User: The target is a reactive intermediate/imine deaminase from the FCB group, possibly just one domain of it: MGDIVKKRTFCSNKGNVPKFPYSQAVIYGDLIYISGQPPVDPETQEPISGDVKEQTRQMLSNVSGILEDAGTSLENTIKVTALLKDRSLFSDFNEAYAEFFQENPPARTPVFTDTGSNLVCMDFIAGLE

The starting minibinder is: GYSLAEKKEILLAVLDVHDFEDPEEKRKFVEAVKNVSKADFNRVLRDAFVEIATSSGTDSAAYKAAKWAFKNLR

In silico complex, binder last:
Amino acid sequence: MGDIVKKRTFCSNKGNVPKFPYSQAVIYGDLIYISGQPPVDPETQEPISGDVKEQTRQMLSNVSGILEDAGTSLENTIKVTALLKDRSLFSDFNEAYAEFFQENPPARTPVFTDTGSNLVCMDFIAGLE
Amino acid sequence: GYSLAEKKEILLAVLDVHDFEDPEEKRKFVEAVKNVSKADFNRVLRDAFVEIATSSGTDSAAYKAAKWAFKNLR
Repeated sequence: MGDIVKKRTFCSNKGNVPKFPYSQAVIYGDLIYISGQPPVDPETQEPISGDVKEQTRQMLSNVSGILEDAGTSLENTIKVTALLKDRSLFSDFNEAYAEFFQENPPARTPVFTDTGSNLVCMDFIAGLE
Repeated sequence: GYSLAEKKEILLAVLDVHDFEDPEEKRKFVEAVKNVSKADFNRVLRDAFVEIATSSGTDSAAYKAAKWAFKNLR
């Protein structure tokens, strides 16, 4: 095999398909890096209407599908950055988030910031299998 | 399960389904599969899967074959 580790872009129809100059995911070495994921319905590519729990579940389901398509799983997530519209959403966000990350959860940084029309957006780093 | 020789034959067949844009890359993967030891097979399998998954759509025949091999030959 060549010794140069190459950056590879990856896109699954299970998540938000980018419309701007960024990749849904990048594979480099043993890791996959997933861009900030909005809570879109993957079939329509439109953000769902819903509370922060519904948006969190949609987004994590999408990321699970992206990771499975890349040959890995949510279980191999090592870092999450979670952007939330405001602090009042954190308890409900965390309840939905906990449904997907029970044992050995990833490192996590919550950030409270302007998320536009969505209540939550998250990016991910995961290991390949 | 599959012997190393059978795993190699299957993975070579998967590489043939994929339409490599660069014939040199195809030759590199084919050579890597032919020469790989039992101990290194899973690494070469993952490299082949990642190449196919990042260069073809998840609806393609090549991707589906590569994913099957990745799940079943490890």

Where do they meet?

Expert: Mainly the binder's third and fourth helices face a patch that includes the target's N-terminus, the strand from Arg8 to Phe10, Ile27, Asp30, the stretch from Glu68 to Gly71, and the C-terminal Leu128 and Glu129. Every structure and effect on binding here is computed, not measured.

User: Each variant builds on the template, the best design so far. Binder Glu25 has no steady target contact, while Phe70 rests on target Gly71 and Glu129. Is Glu25Leu+Phe70His predicted to bind less or more avidly?

Expert: More avidly, so it becomes the template. His70 keeps both contacts and adds a hydrogen bond to the backbone of Glu129, while Leu25 stays off the target. A ring that both packs and hydrogen bonds plausibly helps, though neither substitution is tested alone.

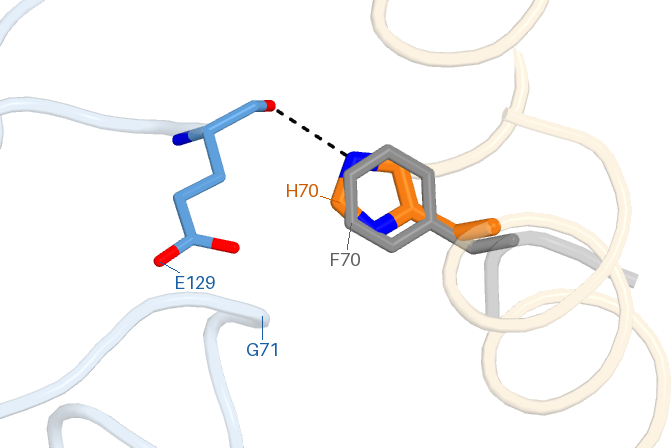
Phe70His beside target Gly71 and Glu129, with the old side chain gray, the new one orange and target residues blue. In every panel, a dashed line is a polar contact in that particular model; some don't hold up in repeat predictions, and the text doesn't count them.

User: Binder Asp40 and Asp47 have no steady contacts, and Lys67 forms a salt bridge with target Asp69. Does Asp40Glu+Asp47Ile+Lys67Phe weaken predicted binding?

Expert: No, it strengthens it, and all three carry forward. Ile47 packs against target Met1, Ile4 and Val5, Phe67 only grazes Glu68, Asp69 and Gly71, and Glu40 makes no steady contact. Covering the greasy N-terminus may outweigh the lost salt bridge, but the credit belongs to the set.

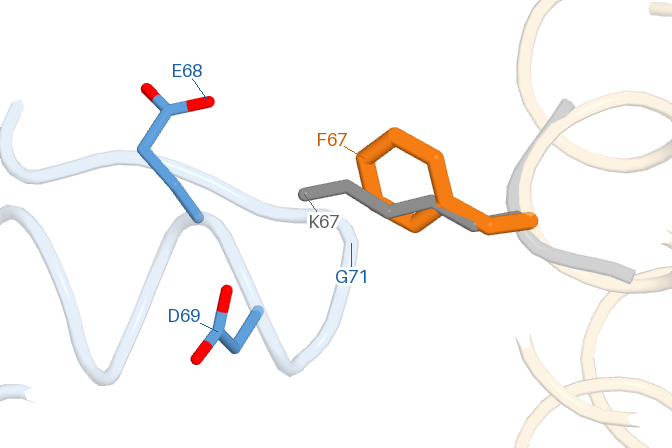
Lys67Phe near target Glu68, Asp69 and Gly71.

User: Binder Phe29 touches target Ile4. Arg46 lies against Asp30, Leu128 and Glu129, with a salt bridge to Asp30 and a hydrogen bond to Leu128's backbone. Should I expect Phe29Arg+Arg46Asn to bind better or worse?

Expert: Far worse; the prediction finds no reliable binding arrangement. Asparagine is short and uncharged, and arginine is a poor partner for Ile4, so either substitution could be responsible.

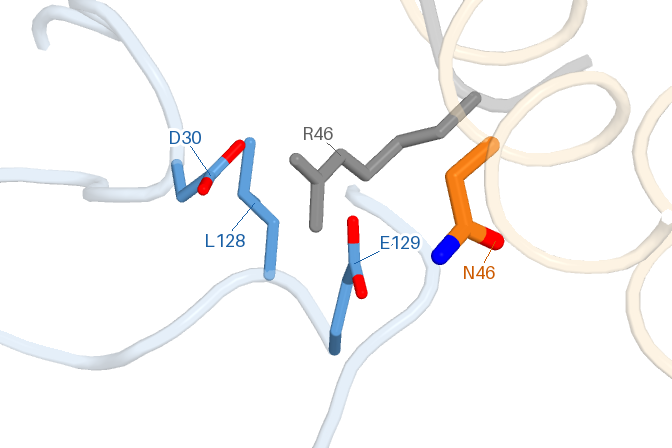
Arg46Asn with target Asp30, Leu128 and Glu129.

User: Binder Thr58, in a loop, touches target Phe10 and Asp69. Tag the prediction for Thr58Leu: better, worse or tie.

Expert: Tie, so Thr58 stays. Leucine keeps both contacts and also reaches target Ser12. This loop apparently has room for a larger side chain but gains little from it.

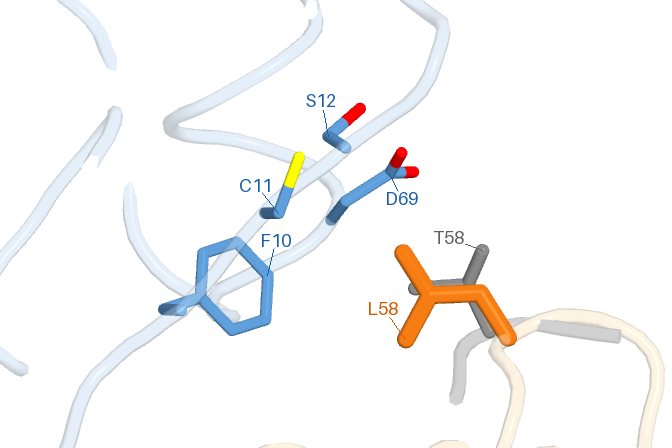
Thr58Leu with target Phe10, Cys11, Ser12 and Asp69.

User: Binder Arg43 brushes target Val5, Tyr63 hydrogen bonds to Asp69's backbone, and Arg74 pairs with Glu129. Does Arg43Gln+Tyr63Leu+Arg74His push predicted affinity up or down?

Expert: Sharply down, with no dependable docking. Leucine cannot make the tyrosine's hydrogen bond, and two positive charges disappear from a binder facing an acidic surface. Both may matter, but their effects cannot be separated here.

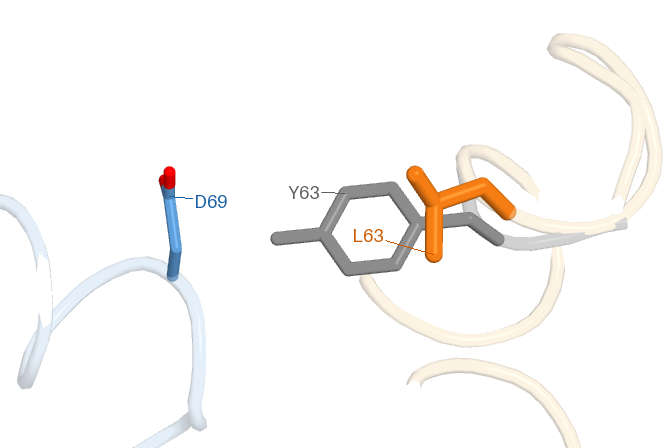
Tyr63Leu near target Asp69, with the variant laid onto the earlier design's pose.

User: Binder Lys28 touches target Asp3 and Ile4, forming a salt bridge with Asp3. True or false: Lys28Leu strengthens predicted binding.

Expert: False; it is essentially unchanged, and Lys28 stays. Leucine retains only the Ile4 contact. Either the salt bridge is worth little or the hydrophobic side chain compensates for it.

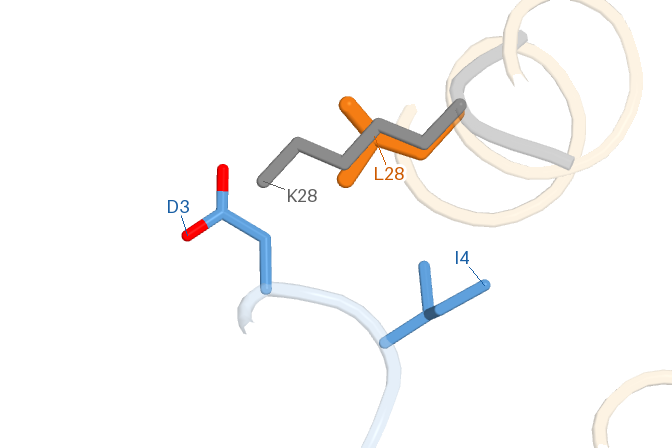
Lys28Leu beside target Asp3 and Ile4.

User: Binder Ala61, in the fourth helix, has no steady target contact. Is Ala61Glu modelled to bind less or more avidly than the template?

Expert: About equally, and it is not kept. Glutamate makes no steady contact either, so its charge probably sits too far from the target to matter.

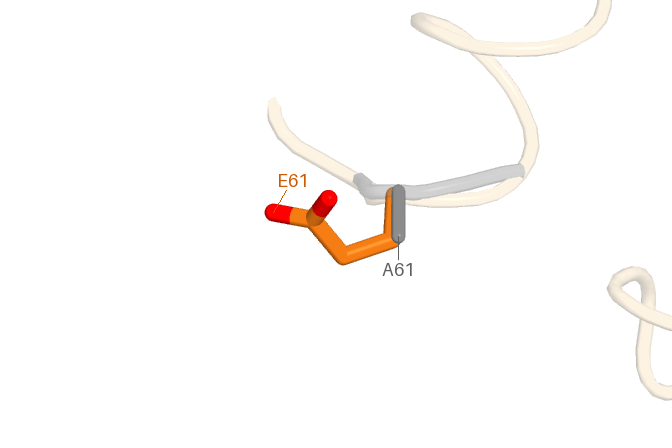
Ala61Glu, with no target residue close enough to be drawn.

User: Back to binder Tyr63 and its hydrogen bond to the backbone of target Asp69. Does Tyr63His make for a weaker binder in the prediction?

Expert: Yes, weaker. Histidine has no steady target contact, and elsewhere binder Arg46 loses its hydrogen bond to Leu128 and Thr58 leaves Phe10. The shorter ring probably cannot reach the backbone that tyrosine's hydroxyl does.

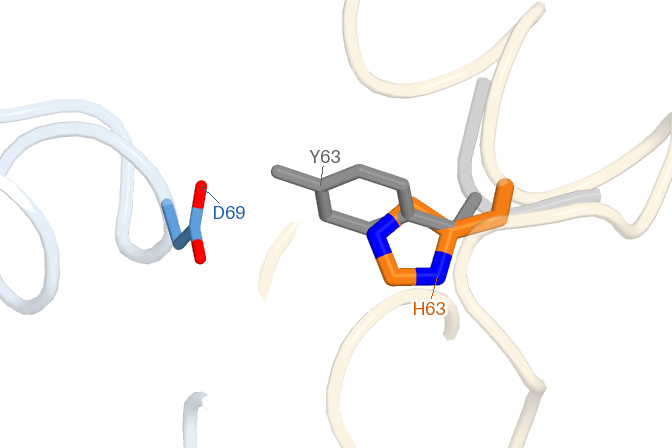
Tyr63His near target Asp69.

User: Binder Val50 sits on target Ile27, and Lys71 forms a salt bridge with Glu129. I'm considering ordering Val50Tyr+Lys71Ser. Is it expected to bind better or worse?

Expert: Much worse. Tyr50 touches target Ile27, Ala70 and Leu128 and hydrogen bonds to Ala70's backbone, but Ser71 has no steady contact and binder Thr58 comes off Phe10. The bulky ring may disturb the fit, the lost charge pair may hurt, or both. Extra contacts do not guarantee an improvement.

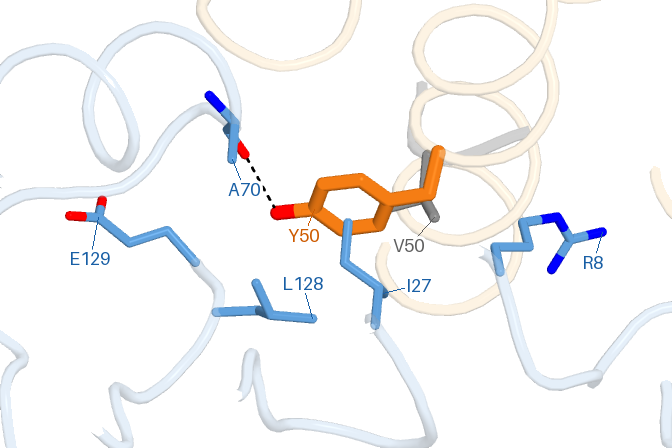
Val50Tyr among target Arg8, Ile27, Ala70, Leu128 and Glu129.

User: Binder Thr54 lies along target Arg8, Thr9 and Phe10. Is Thr54Ser predicted to be better, worse or a tie?

Expert: Better, and it becomes the template. Serine still touches Arg8 and now hydrogen bonds to Thr9's backbone. Binder Val50 gains contact with Arg8, Ala53 with Phe10, and Glu40 with Met1. Removing a methyl group seems to let the third helix settle against the strand while keeping a hydroxyl for bonding.

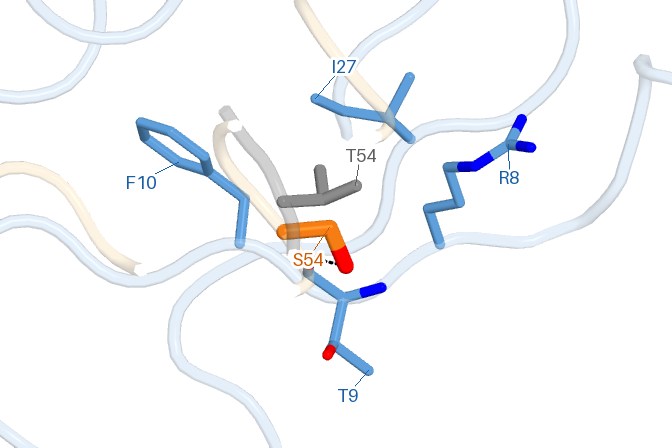
Thr54Ser with target Arg8, Thr9, Phe10 and Ile27.

User: Binder Phe29 and Ile47 both touch target Ile4, while His70 rests on Gly71 and Glu129 and bonds to the latter's backbone. Which way does Phe29Trp+Ile47Asp+His70Tyr move computed affinity?

Expert: Far down, and no trustworthy complex emerges. Aspartate returns a charge to a hydrophobic contact, and both new rings are bulkier. Earlier designs dock with Asp47, however, so that reversion is unlikely to be the whole explanation.

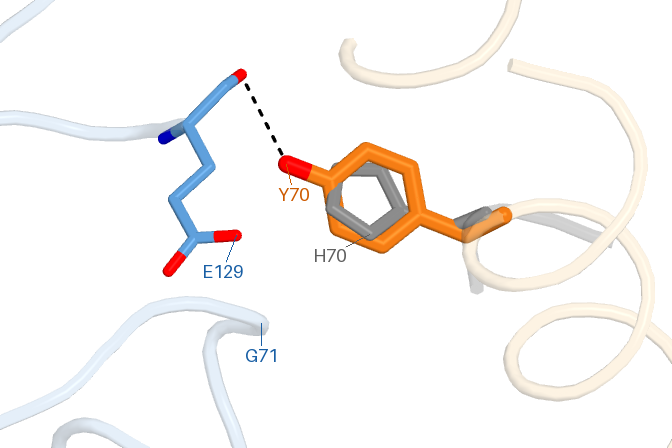
His70Tyr beside target Gly71 and Glu129.

User: Binder Phe49 lies on target Ala70 and Gly71, and Glu51 touches Arg8 and forms a salt bridge with it. True or false: Phe49His+Glu51Gln improves predicted binding.

Expert: False; it becomes far weaker, and the binder cannot be placed with confidence. Histidine brings polarity to a nonpolar contact, and glutamine lacks the charge to pair with Arg8. Their shares are unknown.

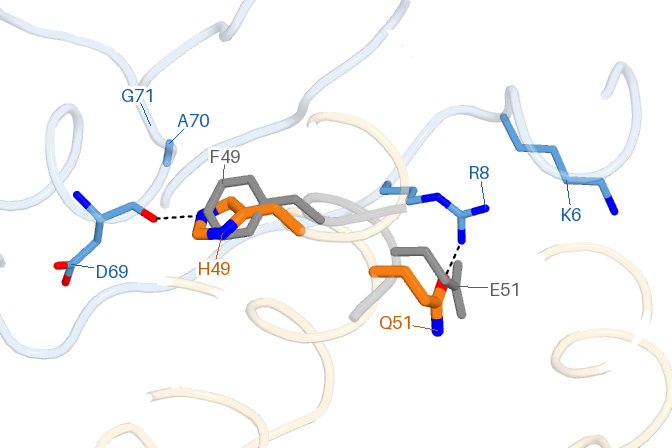
Phe49His and Glu51Gln with target Lys6, Arg8, Asp69, Ala70 and Gly71.

User: Binder Phe29 touches target Ile4, Arg46 holds Asp30 and Leu128, and Ser54 meets Arg8 and Thr9's backbone. Would Phe29Leu+Arg46Phe+Ser54Tyr be expected to bind less or more avidly?

Expert: Much less avidly, again without a reliable arrangement. Phenylalanine cannot supply arginine's salt bridge or side-chain hydrogen bond, and tyrosine may crowd a spot where serine outperforms threonine. Leu29 could also contribute.

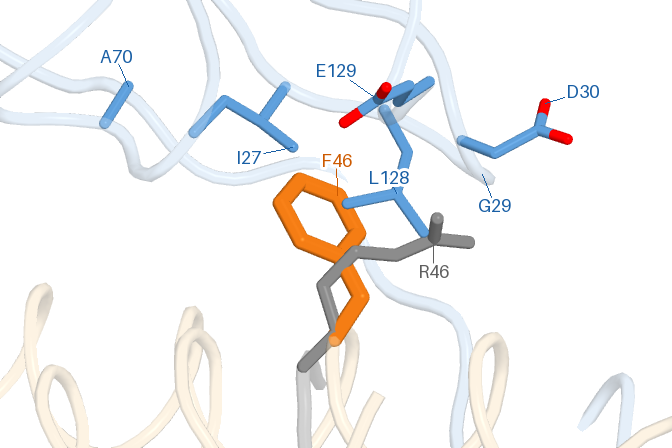
Arg46Phe among target Ile27, Gly29, Asp30, Ala70, Leu128 and Glu129.

User: Binder Asp59, in the loop, only skims target Asn13. Does Asp59Gln weaken modelled binding?

Expert: No, it is about the same, and Asp59 stays. Glutamine skims Asn13 too, which suggests that this edge of the interface contributes little with either residue.

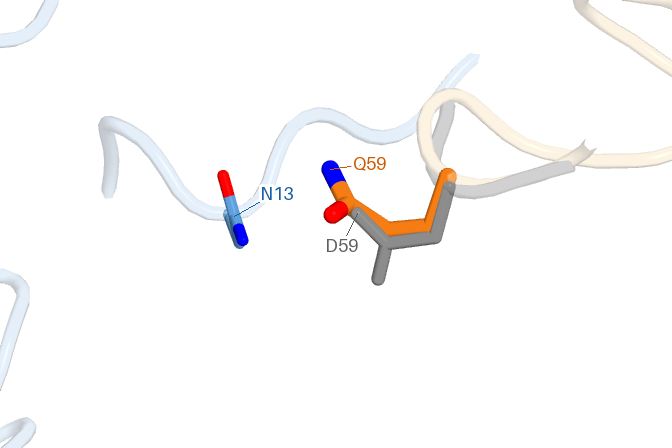
Asp59Gln near target Asn13.

User: Suppose I order Phe49Tyr alone, changing the binder ring that covers target Ala70 and Gly71. Is the predicted binding better or worse?

Expert: Far worse. Tyrosine keeps both contacts and adds a hydrogen bond to the backbone of target Asp69. However, binder Val50 and Ser54 lose their packing on Arg8, and Ala53 leaves Phe10. Accommodating the hydroxyl seems to shift the helix away from the strand.

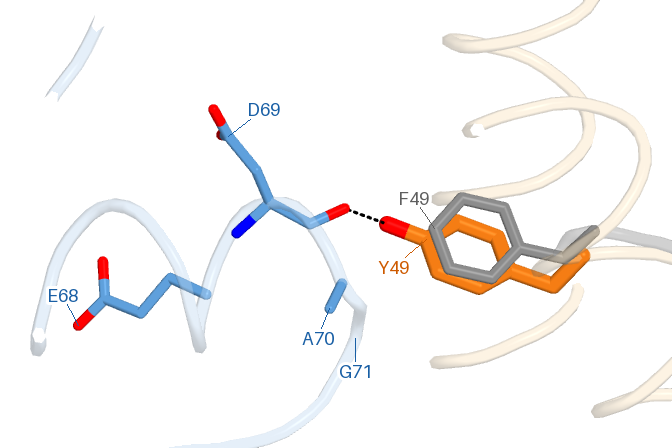
Phe49Tyr with target Glu68, Asp69, Ala70 and Gly71.

User: In the template, binder Phe49 covers target Ala70 and Gly71, Ser54 meets Arg8 and Thr9, and Phe67 touches Asp69. Tag the computed result for Phe49Tyr+Ser54Glu+Phe67Tyr as better, worse or tie.

Expert: Worse, by a wide margin. Tyr49 moves onto target Phe10, which binder Ala53 and Thr58 no longer touch. Glu54 stays on Arg8 and bonds to Thr9's backbone and side chain, while Tyr67 only brushes Asp69. Phe49Tyr alone causes a large predicted drop, so this shows only that the other two do not rescue it.

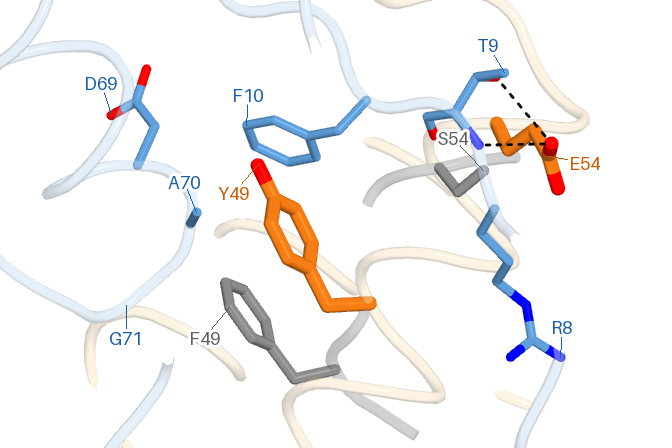
Ser54Glu and Phe49Tyr with target Arg8, Thr9, Phe10, Asp69, Ala70 and Gly71.

User: Binder Phe29 touches target Ile4, and Arg74 lies against Glu129 in a salt bridge. Does Phe29Tyr+Arg74Asn send predicted affinity up or down?

Expert: Steeply down. Tyr29 keeps Ile4 and gains a hydrogen bond to target Arg8, but Asn74 hardly reaches Glu129. Binder Lys28 also leaves Asp3, and Glu40 leaves Met1. Either the lost salt bridge or a shift around the target's N-terminus could account for it.

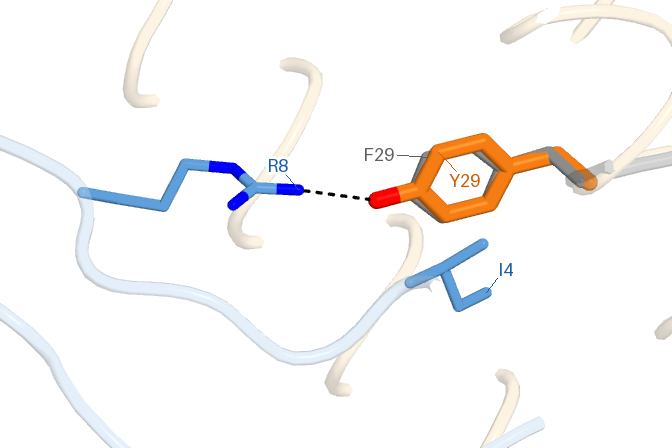
Phe29Tyr with target Ile4 and Arg8.

User: True or false: Phe49Ile, replacing the binder's ring over target Ala70 and Gly71, strengthens predicted binding.

Expert: False; it gets far weaker. Isoleucine makes no steady target contact. Binder His70 also loses its hold on Glu129, and Arg46 stops packing on Asp30, though it gains a salt bridge with Glu129. Hydrophobicity alone seems insufficient, and the site probably needs phenylalanine's reach and flat face.

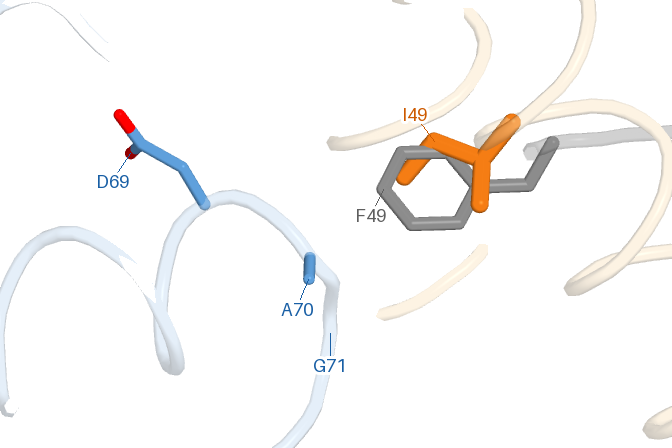
Phe49Ile near target Asp69, Ala70 and Gly71.

User: Which design comes out best overall?

Expert: The one carrying Glu25Leu+Asp40Glu+Asp47Ile+Thr54Ser+Lys67Phe+Phe70His, which has a confidently modelled interface and is predicted to bind far better than the start: GYSLAEKKEILLAVLDVHDFEDPELKRKFVEAVKNVSKAEFNRVLRIAFVEIASSSGTDSAAYKAAFWAHKNLR

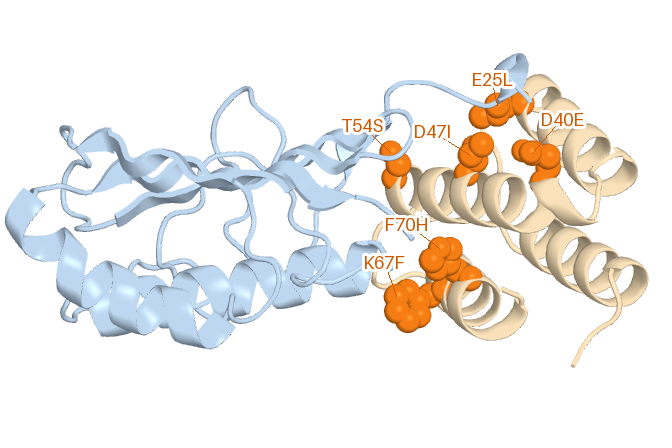
The whole final complex, with the target pale blue, the binder pale orange and side chains that differ from the start as orange spheres.

User: So what does this target want from a binder?

Expert: The predictions favor a close-fitting third helix, and single substitutions give the clearest guidance. Binder position 49 favors phenylalanine over target Ala70 and Gly71, with neither tyrosine nor isoleucine standing in. Position 54 favors a small hydroxyl-bearing serine against the strand at Arg8 and Thr9. In the fourth helix, position 63 favors tyrosine, long enough to reach Asp69's backbone.

Other preferences rest on combined substitutions and are less certain. They point to hydrophobic binder residues, Phe29 and Ile47, against target Ile4, a compact Val50 on Ile27, and His70 bonding to Glu129's backbone. They also support keeping the charge pairs of binder Arg46 with target Asp30, Glu51 with Arg8, and Arg74 with Glu129.

Binder positions 28, 58, 59 and 61 tolerate the substitutions tried, without predicted gain. The predictions argue against adding bulk along the strand, stripping several charged anchors at once, or gaining a hydrogen bond at the expense of the surrounding fit.